The target is procollagen-lysine 2-oxoglutarate 5-dioxygenase 2 from Percomorphaceae.

Target sequence (possibly a single domain): MSACRLLCLLALSFLQSSVWAGPLSPAGPEELLSKFSRLSHRVVFSAEGFCWPDQRLANKYPEVHSGKRYLNSGGFMGFASDLSLMVQQWKYKDNDDDQLFYTKIYLDRVQRTKFNMTLDHRSNLPT

Starting minibinder sequence: QKSKFSMKNLSPKERKEYRKRLKEILKKFPNYIVLAIIDDSPKQAYFLPIKEKDGKVPFYLFDLNGKLKNSKEEFYKILRLQ

Modelled complex:
């Protein structure tokens, strides 16, 4: 029996293991793509219940019926082409806050529409 | 409210490394959908480029000091911690 075939079987078995135990655990790349597709946007950021780092921006966010209202830059999913254009807009400062950068893009209706950007208000993605 | 994944505790050096790595991933996989998460305990960036309609993907794991770690098992374990 070739070691290559044994390693492939072990790797496949491990990848298909049911060790996913969290309420937000994905079943794999196919499930991630399916959940992302259902959000119907090209760029999706995680959301949280606290507006940070600039709480003065909280009232500028669209109101939501349910779920978390505010952008969280700790997790996102999107088409690489749109994300690339977005990150090319970064402006240099010694201590620029990345979440504030993305928040300002999201709160600008023109920029939000340009990137087809939304928030994962109900935590459909594992971010 | 505290998020599971957050950039709040990253130093300026760690943020700079994150930005560098994100740009590198986006350049390398321009026709992919990219999932990115930042764990601040341990401080690591995780990138999963997924090719639309294929489902099979390369996987990248960087610590925030720029060392490339490439382990799908560690990425899935991080997702399970939630």
């Amino acid at each position: 029996m070739s070691a290559c075939r044994l390693l492939c079987l072990l790797a496949l078995s491990f990848l298909q293991s049911s060790v996913w135990a969290g309420p937000l655990s994905p079943a794999g790349p196919e499930e991630l793509l399916s959940k992302f597709s259902r959000l119907s946007h090209r760029v999706v950021f995680s959301a949280e219940g606290f507006c940070w780092p600039d709480q003065r921006l909280a009232n500028k966010y669209p109101e939501v019926h349910s779920g978390k209202r505010y952008l969280n830059s700790g997790g996102f999913m999107g088409f690489a082409s749109d994300l690339s254009l977005m990150v090319q807009q970064w402006k240099y400062k010694d201590n620029d806050d990345d979440q504030l950068f993305y928040t300002k893009i999201y709160l600008d209706r023109v920029q939000r529409t340009k990137f087809n950007m939304t928030l994962d208000h109900r935590s459909n993605l594992p971010t | 409210q505290k998020s599971k994944f957050s950039m709040k505790n990253l130093s300026p050096k760690e943020r700079k490394e994150y930005r560098k790595r994100l740009k590198e991933i986006l350049k390398k996989f321009p026709n992919y959908i990219v999932l990115a998460i930042i764990d601040d305990s341990p401080k690591q960036a995780y990138f999963l480029p997924i090719k639309e309609k294929d489902g099979k993907v390369p996987f990248y794991l960087f610590d925030l000091n720029g060392k490339l770690k490439n382990s799908k098992e560690e990425f899935y374990k991080i997702l399970r911690l939630q």

All structures and binding outcomes described here are computed predictions, and none comes from an experiment.

Mutant 1 changes binder lysine 8 to arginine and tyrosine 18 to phenylalanine. Lys8 rests against target Trp52, while Tyr18 only grazes target Phe76 and Asp98. With these edits, the binder is predicted to grip the target better, and the mutant becomes the current lead. Arg8 keeps the tryptophan contact, and Phe18 now packs against target Phe76. A flat guanidinium group suits an indole ring, and losing a hydroxyl may ease aromatic packing, so either edit could be responsible.

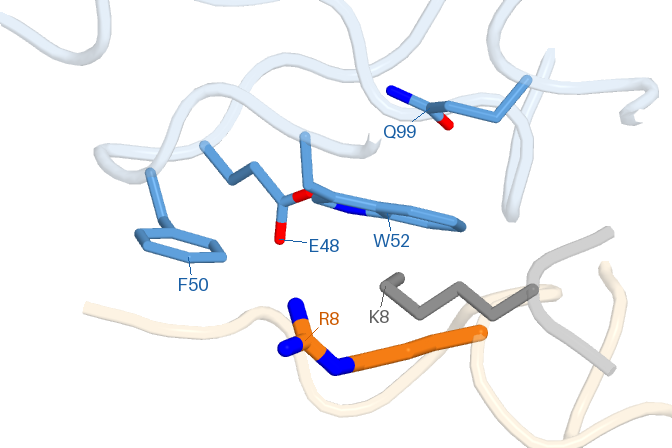
Lysine 8 to arginine near target Phe50 and Trp52, with the old side chain in gray, the new one in orange and target residues in blue. Here and below, any dashes link polar atoms that lie close in one sampled model; the description keeps to bonds found in a majority of the models.

Mutant 2 changes methionine 7 to asparagine and glutamine 82 to isoleucine. Met7 lies against target Ser73 and Asp98; Gln82 contacts target Leu125 and Pro126 and hydrogen-bonds to the former's backbone. It would seem from the model that affinity stays where it was, so the lead is unchanged. Both new residues touch the target only lightly, but binder Arg19 gains a salt bridge to target Asp94, which may offset the losses.

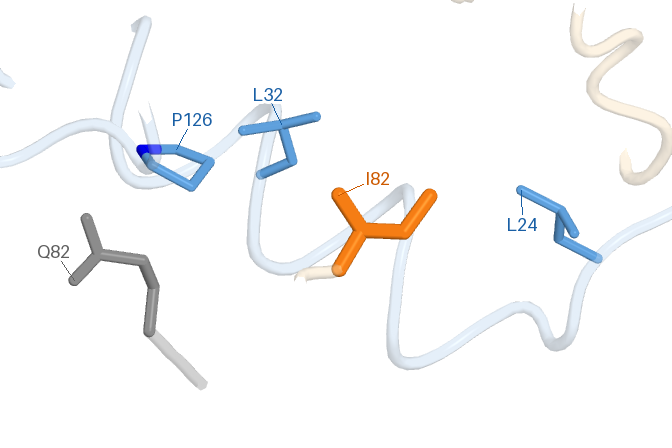
Glutamine 82 to isoleucine, with target Leu24, Leu32 and Pro126.

Mutant 3 changes proline 30 to serine and leucine 79 to arginine. Pro30 brushes target Ala80 and Ser81, and Leu79 brushes target Leu32 and Pro126. In the prediction, this mutant performs on par with the current lead, which is retained. The pose shifts, with Ser30 keeping its light contacts and Arg79 making no lasting ones. Both loop positions probably contribute little.

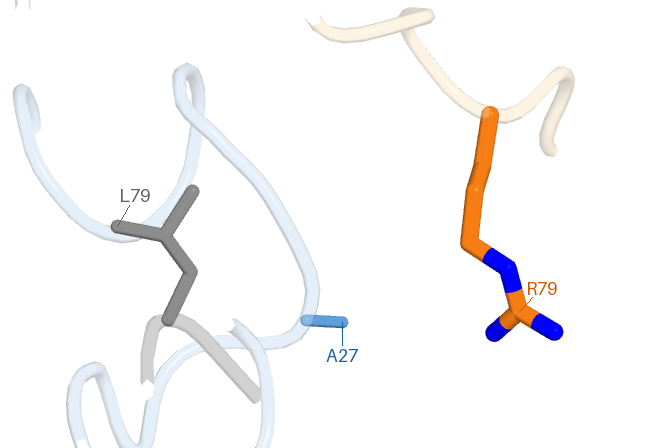
Leucine 79 to arginine, with target Ala27.

Mutant 4 changes phenylalanine 5 to isoleucine, leucine 35 to arginine and leucine 79 to phenylalanine. Phe5 contacts target Gly74 and Thr127, and its backbone bonds to target Asn72. Leu35, in the binder's first strand, packs against target Leu32 and Met77, while Leu79 is peripheral. Computed affinity probably rises above the current lead's, and all three edits are carried forward.

Ile5 preserves the old contacts and Phe79 stays marginal. Arg35 lies along target Met77 and Leu125 and hydrogen-bonds to the backbone of target Pro126. The pose also shifts, bringing binder Ile50 onto target Pro29 and binder Val57 onto target Glu30 and Leu33. Arginine's long stem and polar tip offer a plausible explanation, although no edit is tested alone.

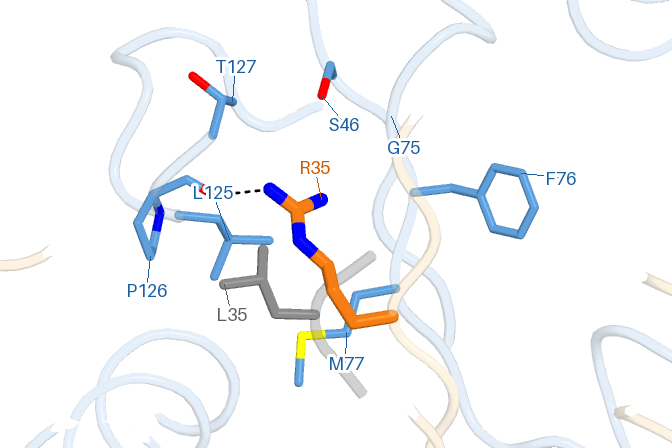
Leucine 35 to arginine, with target Met77, Leu125, Pro126 and Thr127.

Mutant 5 changes lysine 23 to phenylalanine, tyrosine 32 to leucine and valine 34 to isoleucine. Lys23 skims target Tyr92, while Tyr32 and Val34 form backbone hydrogen bonds with target Ala80 and Gly78, respectively. The likely effect is weaker predicted binding, and the edits are dropped. The backbone bonds survive, Phe23 reaches target Val87, and Ile34 meets target Ala80. However, the binder shifts and loses contacts with target Pro29, Glu30 and Leu33, which may outweigh the added packing.

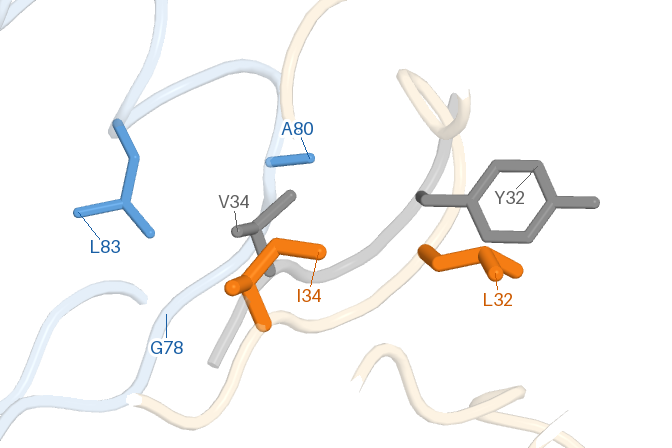
Valine 34 to isoleucine and tyrosine 32 to leucine, with target Gly78, Ala80 and Leu83.

Mutant 6 changes serine 3 to asparagine and leucine 81 to threonine. Neither original residue has a stable target contact. Predicted affinity is maintained, and the lead stands. Asn3 remains free, Thr81 settles against target Pro126, and binder Arg80 gains a backbone bond to target Thr127. Binder Arg15 loses its salt bridge to target Asp98, so gains and losses may cancel.

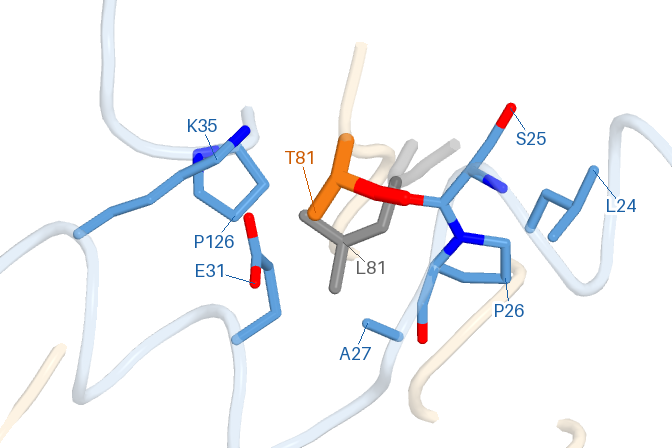
Leucine 81 to threonine, with target Ser25, Pro26 and Pro126.

Mutant 7 changes methionine 7 to phenylalanine and arginine 8 to lysine. Met7 contacts target Ser73 and Asp98, and Arg8 contacts target Trp52. With these edits, the binder is expected to grip the target far worse, and neither is kept. The new side chains keep the same partners, so local contacts do not explain the size of the drop. The pose moves, however, and binder Phe75 and Tyr76 lose target Leu32 and Gly28, respectively, which may contribute.

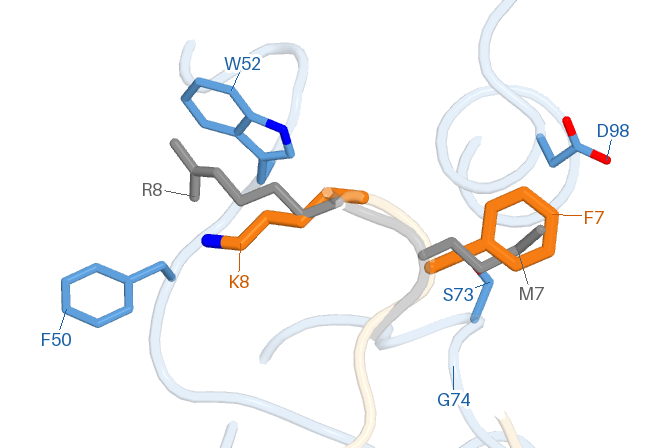
Methionine 7 to phenylalanine and arginine 8 to lysine, with target Trp52, Ser73 and Asp98.

Mutant 8 changes alanine 36 to arginine, phenylalanine 75 to methionine and tyrosine 76 to leucine. Ala36 packs against target Phe76 and pairs with its backbone. In the binder's second helix, Phe75 covers target Gly28, Pro29 and Leu32, and Tyr76 rests on target Gly28. It would seem that these edits leave modelled affinity much lower, and they are discarded. Arg36 retains alanine's contacts, but Met75 and Leu76 disengage as the pose shifts. Broad rings may cover this glycine and proline surface better than aliphatic chains, though the bulk of Arg36 could also matter.

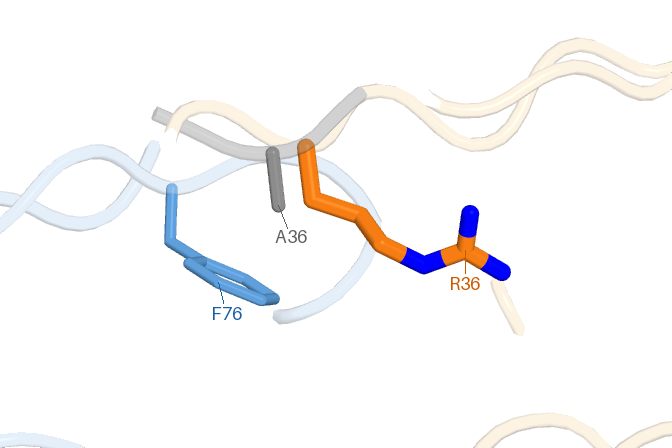
Alanine 36 to arginine, with target Phe76.

Mutant 9 changes phenylalanine 29 to glutamine, isoleucine 33 to leucine and glutamine 82 to glutamate. Phe29 grazes target Ala80, Ile33 sits against target Phe36, Met77, Gly78 and Phe79, and Gln82 has no steady partner in this lead. The mutant is predicted to perform far worse than the current lead and is set aside. The edited positions keep their contact patterns, but binder Ile50 and Val57 come away from target Pro29. Leucine's lower strand preference or the loss of Phe29 might disturb the binder's fold; the contacts cannot decide this.

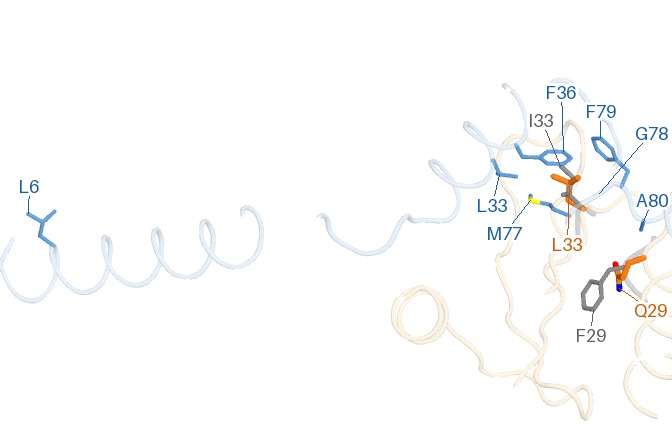
Isoleucine 33 to leucine and phenylalanine 29 to glutamine, with target Phe36, Met77, Phe79 and Ala80.

Mutant 10 changes isoleucine 78 to glutamate and arginine 80 to serine. Ile78 has only a glancing contact with target Thr127, and Arg80 has no persistent one. Predicted affinity probably sinks below that of the current lead, which stays. Neither replacement engages the target, and in the shifted pose binder Val57 and Phe59 lose contacts with target Pro29, Glu30 and Leu33. The effect is presumably indirect, perhaps through altered packing of the binder's second helix.

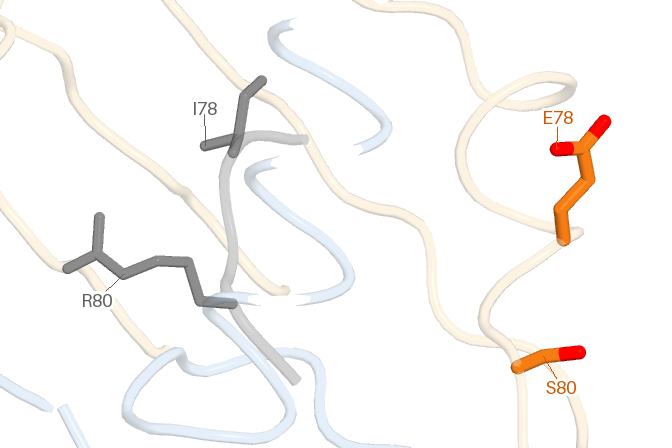
Arginine 80 to serine and isoleucine 78 to glutamate, with no target residue near enough to be drawn.

Mutant 11 changes isoleucine 5 to leucine, alanine 36 to isoleucine and isoleucine 38 to glycine. Ile5 contacts target Asn72, Gly74 and Thr127. Ala36 and Ile38 pack against target Phe76 and Gly74, respectively, and pair with their backbones. The likely effect is that modelled binding gets much weaker, and the mutant is not adopted. The pose shifts, Leu5 detaches, Ile36 keeps alanine's contacts, and Gly38 retains only the backbone bond. Losing both side chains that cover target Gly74 may loosen this end of the interface.

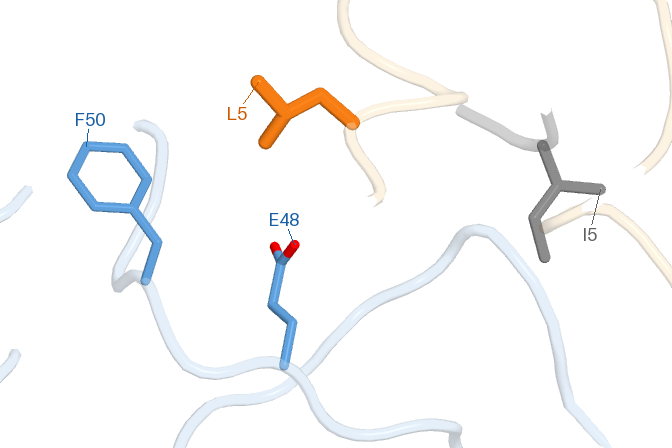
Isoleucine 5 to leucine, with target Glu48 and Phe50.

Mutant 12 changes isoleucine 38 to tyrosine, phenylalanine 75 to tyrosine and tyrosine 76 to methionine. Ile38 packs against target Gly74, while Phe75 and Tyr76 together cover target Gly28, Pro29 and Leu32. Computed affinity decreases, so the lead is kept. In the altered pose, Tyr38 holds only its backbone bond, Tyr75 contacts target Trp20 instead, and Met76 has no steady partner. An aromatic ring at binder position 75 therefore does not guarantee the original packing, whose loss may explain part of the decline.

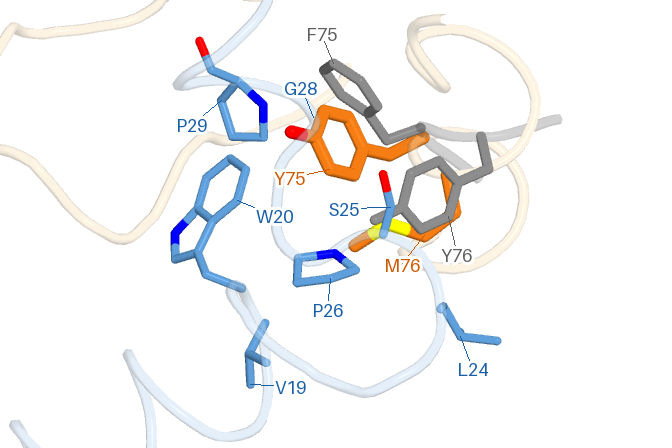
Phenylalanine 75 to tyrosine and tyrosine 76 to methionine, with target Trp20, Gly28 and Pro29.

Mutant 13 changes proline 12 to leucine, isoleucine 38 to glutamine and glutamine 82 to valine. Pro12 brushes target Asn95, Ile38 rests on target Gly74, and Gln82 is unengaged. With these edits, the binder is predicted to grip far worse, and none is retained. Leu12 packs against target Asn95, and Val82 skims target Ser25 and Glu31. Gln38, like glycine and tyrosine before it, keeps the backbone bond but loses the packing. This pattern suggests that isoleucine fits especially well, although each replacement comes with other edits.

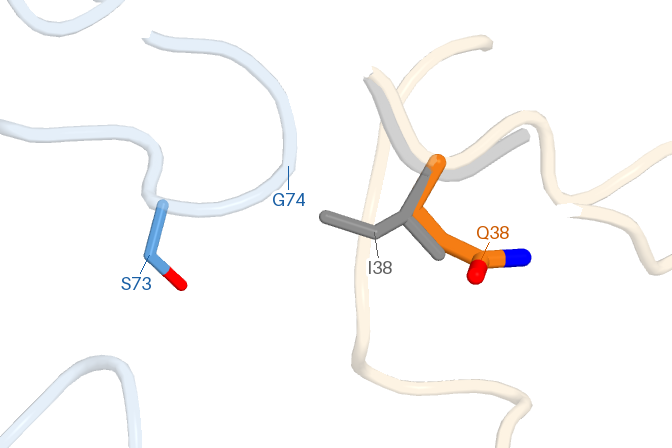
Isoleucine 38 to glutamine, with target Ser73 and Gly74.

Mutant 14 changes glutamine 1 to methionine and leucine 81 to isoleucine. Gln1 grazes target Lys68, and Leu81 makes no lasting contact. It would seem that predicted affinity remains where it was, and the lead does not change. Met1 is free of the target, while Ile81 packs against target Pro126. As with threonine at this position, the extra contact appears to add little, perhaps because the binder's tail is flexible.

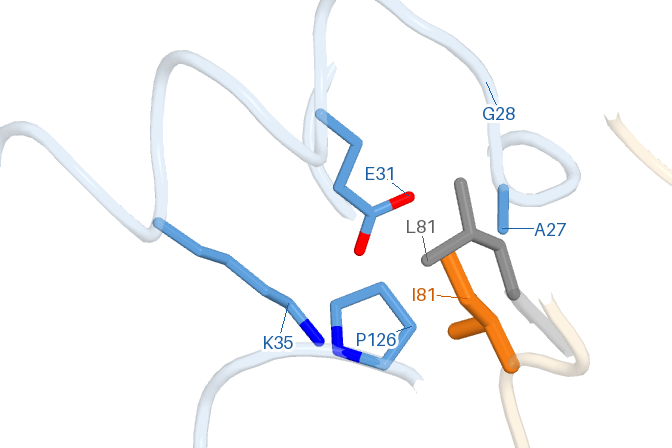
Leucine 81 to isoleucine, with target Ala27, Glu31 and Pro126.

Mutant 15 changes isoleucine 33 to leucine and phenylalanine 59 to glutamate. Ile33 lies against target Phe36 and Met77 through Phe79, and Phe59 against target Pro29. In the model, the mutant performs worse than the current lead and is dropped. Leu33 keeps isoleucine's partners, but Glu59 disengages, and binder Val57 and Phe75 lose contacts nearby. A carboxylate is probably a poor substitute for a ring against proline, and target Glu30 may repel it. Binder Leu33, also present in mutant 9, may share responsibility.

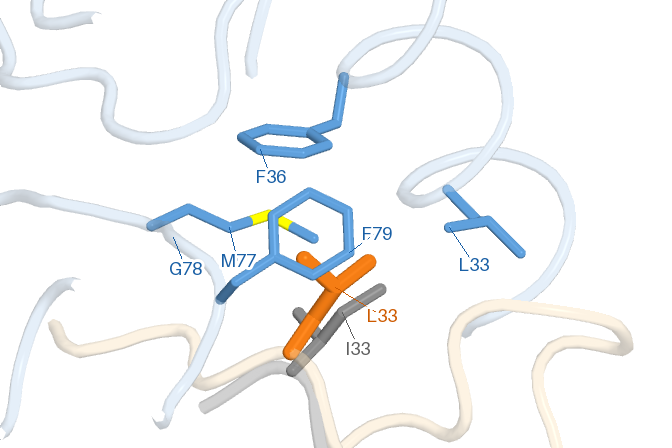
Isoleucine 33 to leucine, with target Phe36, Met77, Gly78 and Phe79.

Mutant 16 changes arginine 19 to valine and phenylalanine 29 to methionine. Arg19, in the binder's first helix, packs against target Trp90 and Tyr92 and forms a salt bridge with target Asp98; Phe29 skims target Ala80. Computed affinity probably falls far below the current lead's, and the edits are discarded. Val19 keeps only the tryptophan contact, while Met29 remains marginal. Valine lacks the reach and charge to serve a site that is both aromatic and acidic, which is the most direct explanation. Yet both replacements of binder Phe29 accompany large predicted losses, so that ring may matter too.

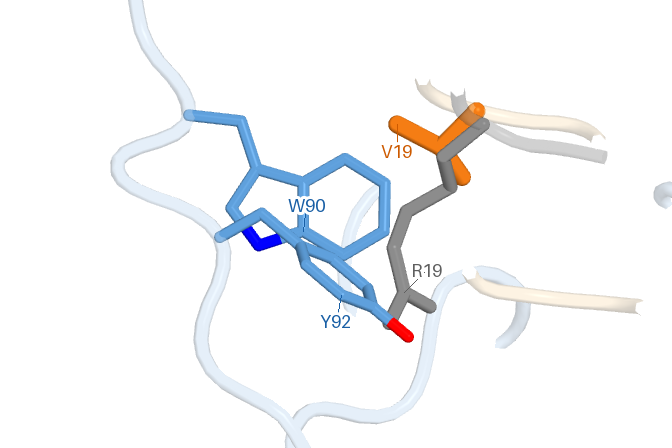
Arginine 19 to valine, with target Trp90 and Tyr92.

Mutant 17 changes arginine 8 to valine, isoleucine 37 to asparagine and tyrosine 76 to threonine. Arg8 rests on target Trp52, Ile37 brushes target Gly74, Gly75 and Thr127, and Tyr76 covers target Gly28. The likely effect is much weaker predicted binding, so the lead stands. Asn37 packs against target Thr127, but Val8 leaves the tryptophan and Thr76 disengages. The pose shifts, and binder Ile5 loses its hold as well. The shorter side chains at positions 8 and 76 may release both ends of the interface.

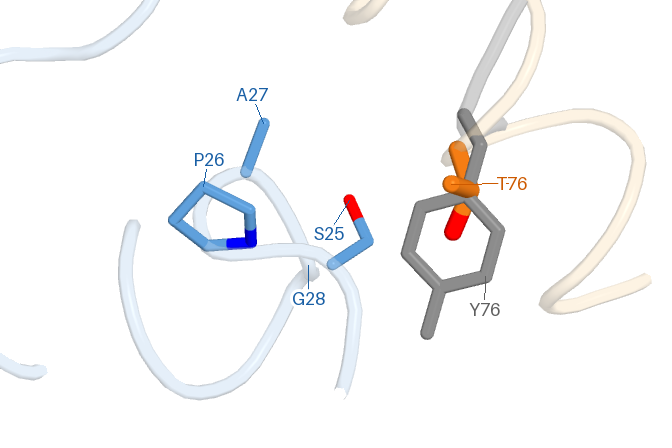
Tyrosine 76 to threonine, with target Pro26, Ala27 and Gly28.

Mutant 18 changes arginine 8 to lysine, arginine 35 to leucine and leucine 81 to isoleucine. Arg8 contacts target Trp52, Arg35 contacts target Met77, Leu125 and the Pro126 backbone, and Leu81 is unengaged. Predicted affinity decreases, and the edits are not kept. In the shifted pose, Lys8 still meets the tryptophan, Leu35 retains only target Met77, and Ile81 grazes target Ser25. Because Ile81 is tolerated in mutant 14, the loss probably comes from removing one or both arginines.

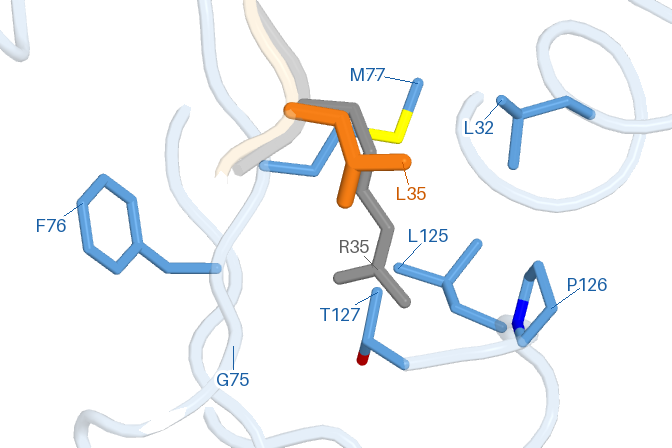
Arginine 35 to leucine, with target Met77, Leu125 and Pro126.

The best design overall is mutant 4, which has a confidently modelled interface and is predicted to bind better than the starting design. It carries phenylalanine 5 to isoleucine, lysine 8 to arginine, tyrosine 18 to phenylalanine, leucine 35 to arginine and leucine 79 to phenylalanine.

Final sequence: QKSKISMRNLSPKERKEFRKRLKEILKKFPNYIVRAIIDDSPKQAYFLPIKEKDGKVPFYLFDLNGKLKNSKEEFYKIFRLQ

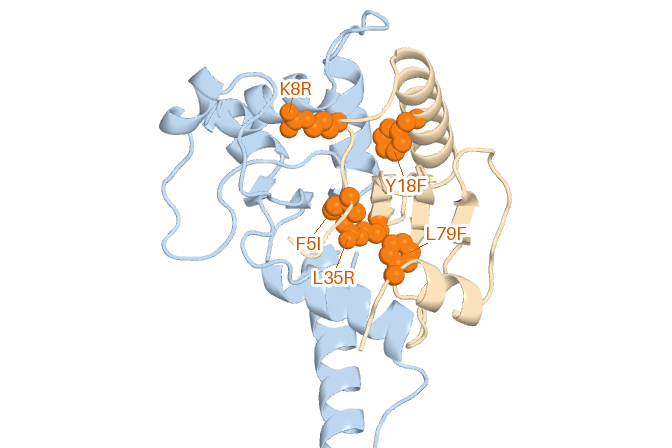
The whole final complex, with the target in pale blue, the binder in pale orange and side chains that differ from the start as orange spheres.

The predictions favor a binder whose residues 32, 34, 36 and 38 pair with the target backbone from Ala80 to Gly74. Nonpolar side chains surround this pairing: binder Ile5 and Ile38 cover target Gly74, binder Phe18, Leu22 and Ala36 meet target Phe76, binder Ile33 sits against target Phe36 and Phe79, and binder Leu26 against target Leu83. The target helix from Gly28 to Leu33 appears to need hydrophobic cover from binder Ile50 and Val57 and the rings of Phe59, Phe75 and Tyr76.

Arginine is favored at binder position 8 beside target Trp52, at 19 between target Trp90, Tyr92 and Asp98, and at 35 within reach of the target Pro126 backbone. Binder Arg15 adds a further salt bridge to target Asp98. Since the edits come in groups, these individual preferences remain inferences. The predictions argue against shortening the arginines at 8, 19 and 35, replacing binder Phe29, Ile33 or Ile38, or uncovering target Gly28 and Pro29, and they show little return from adding contacts at the binder's tail.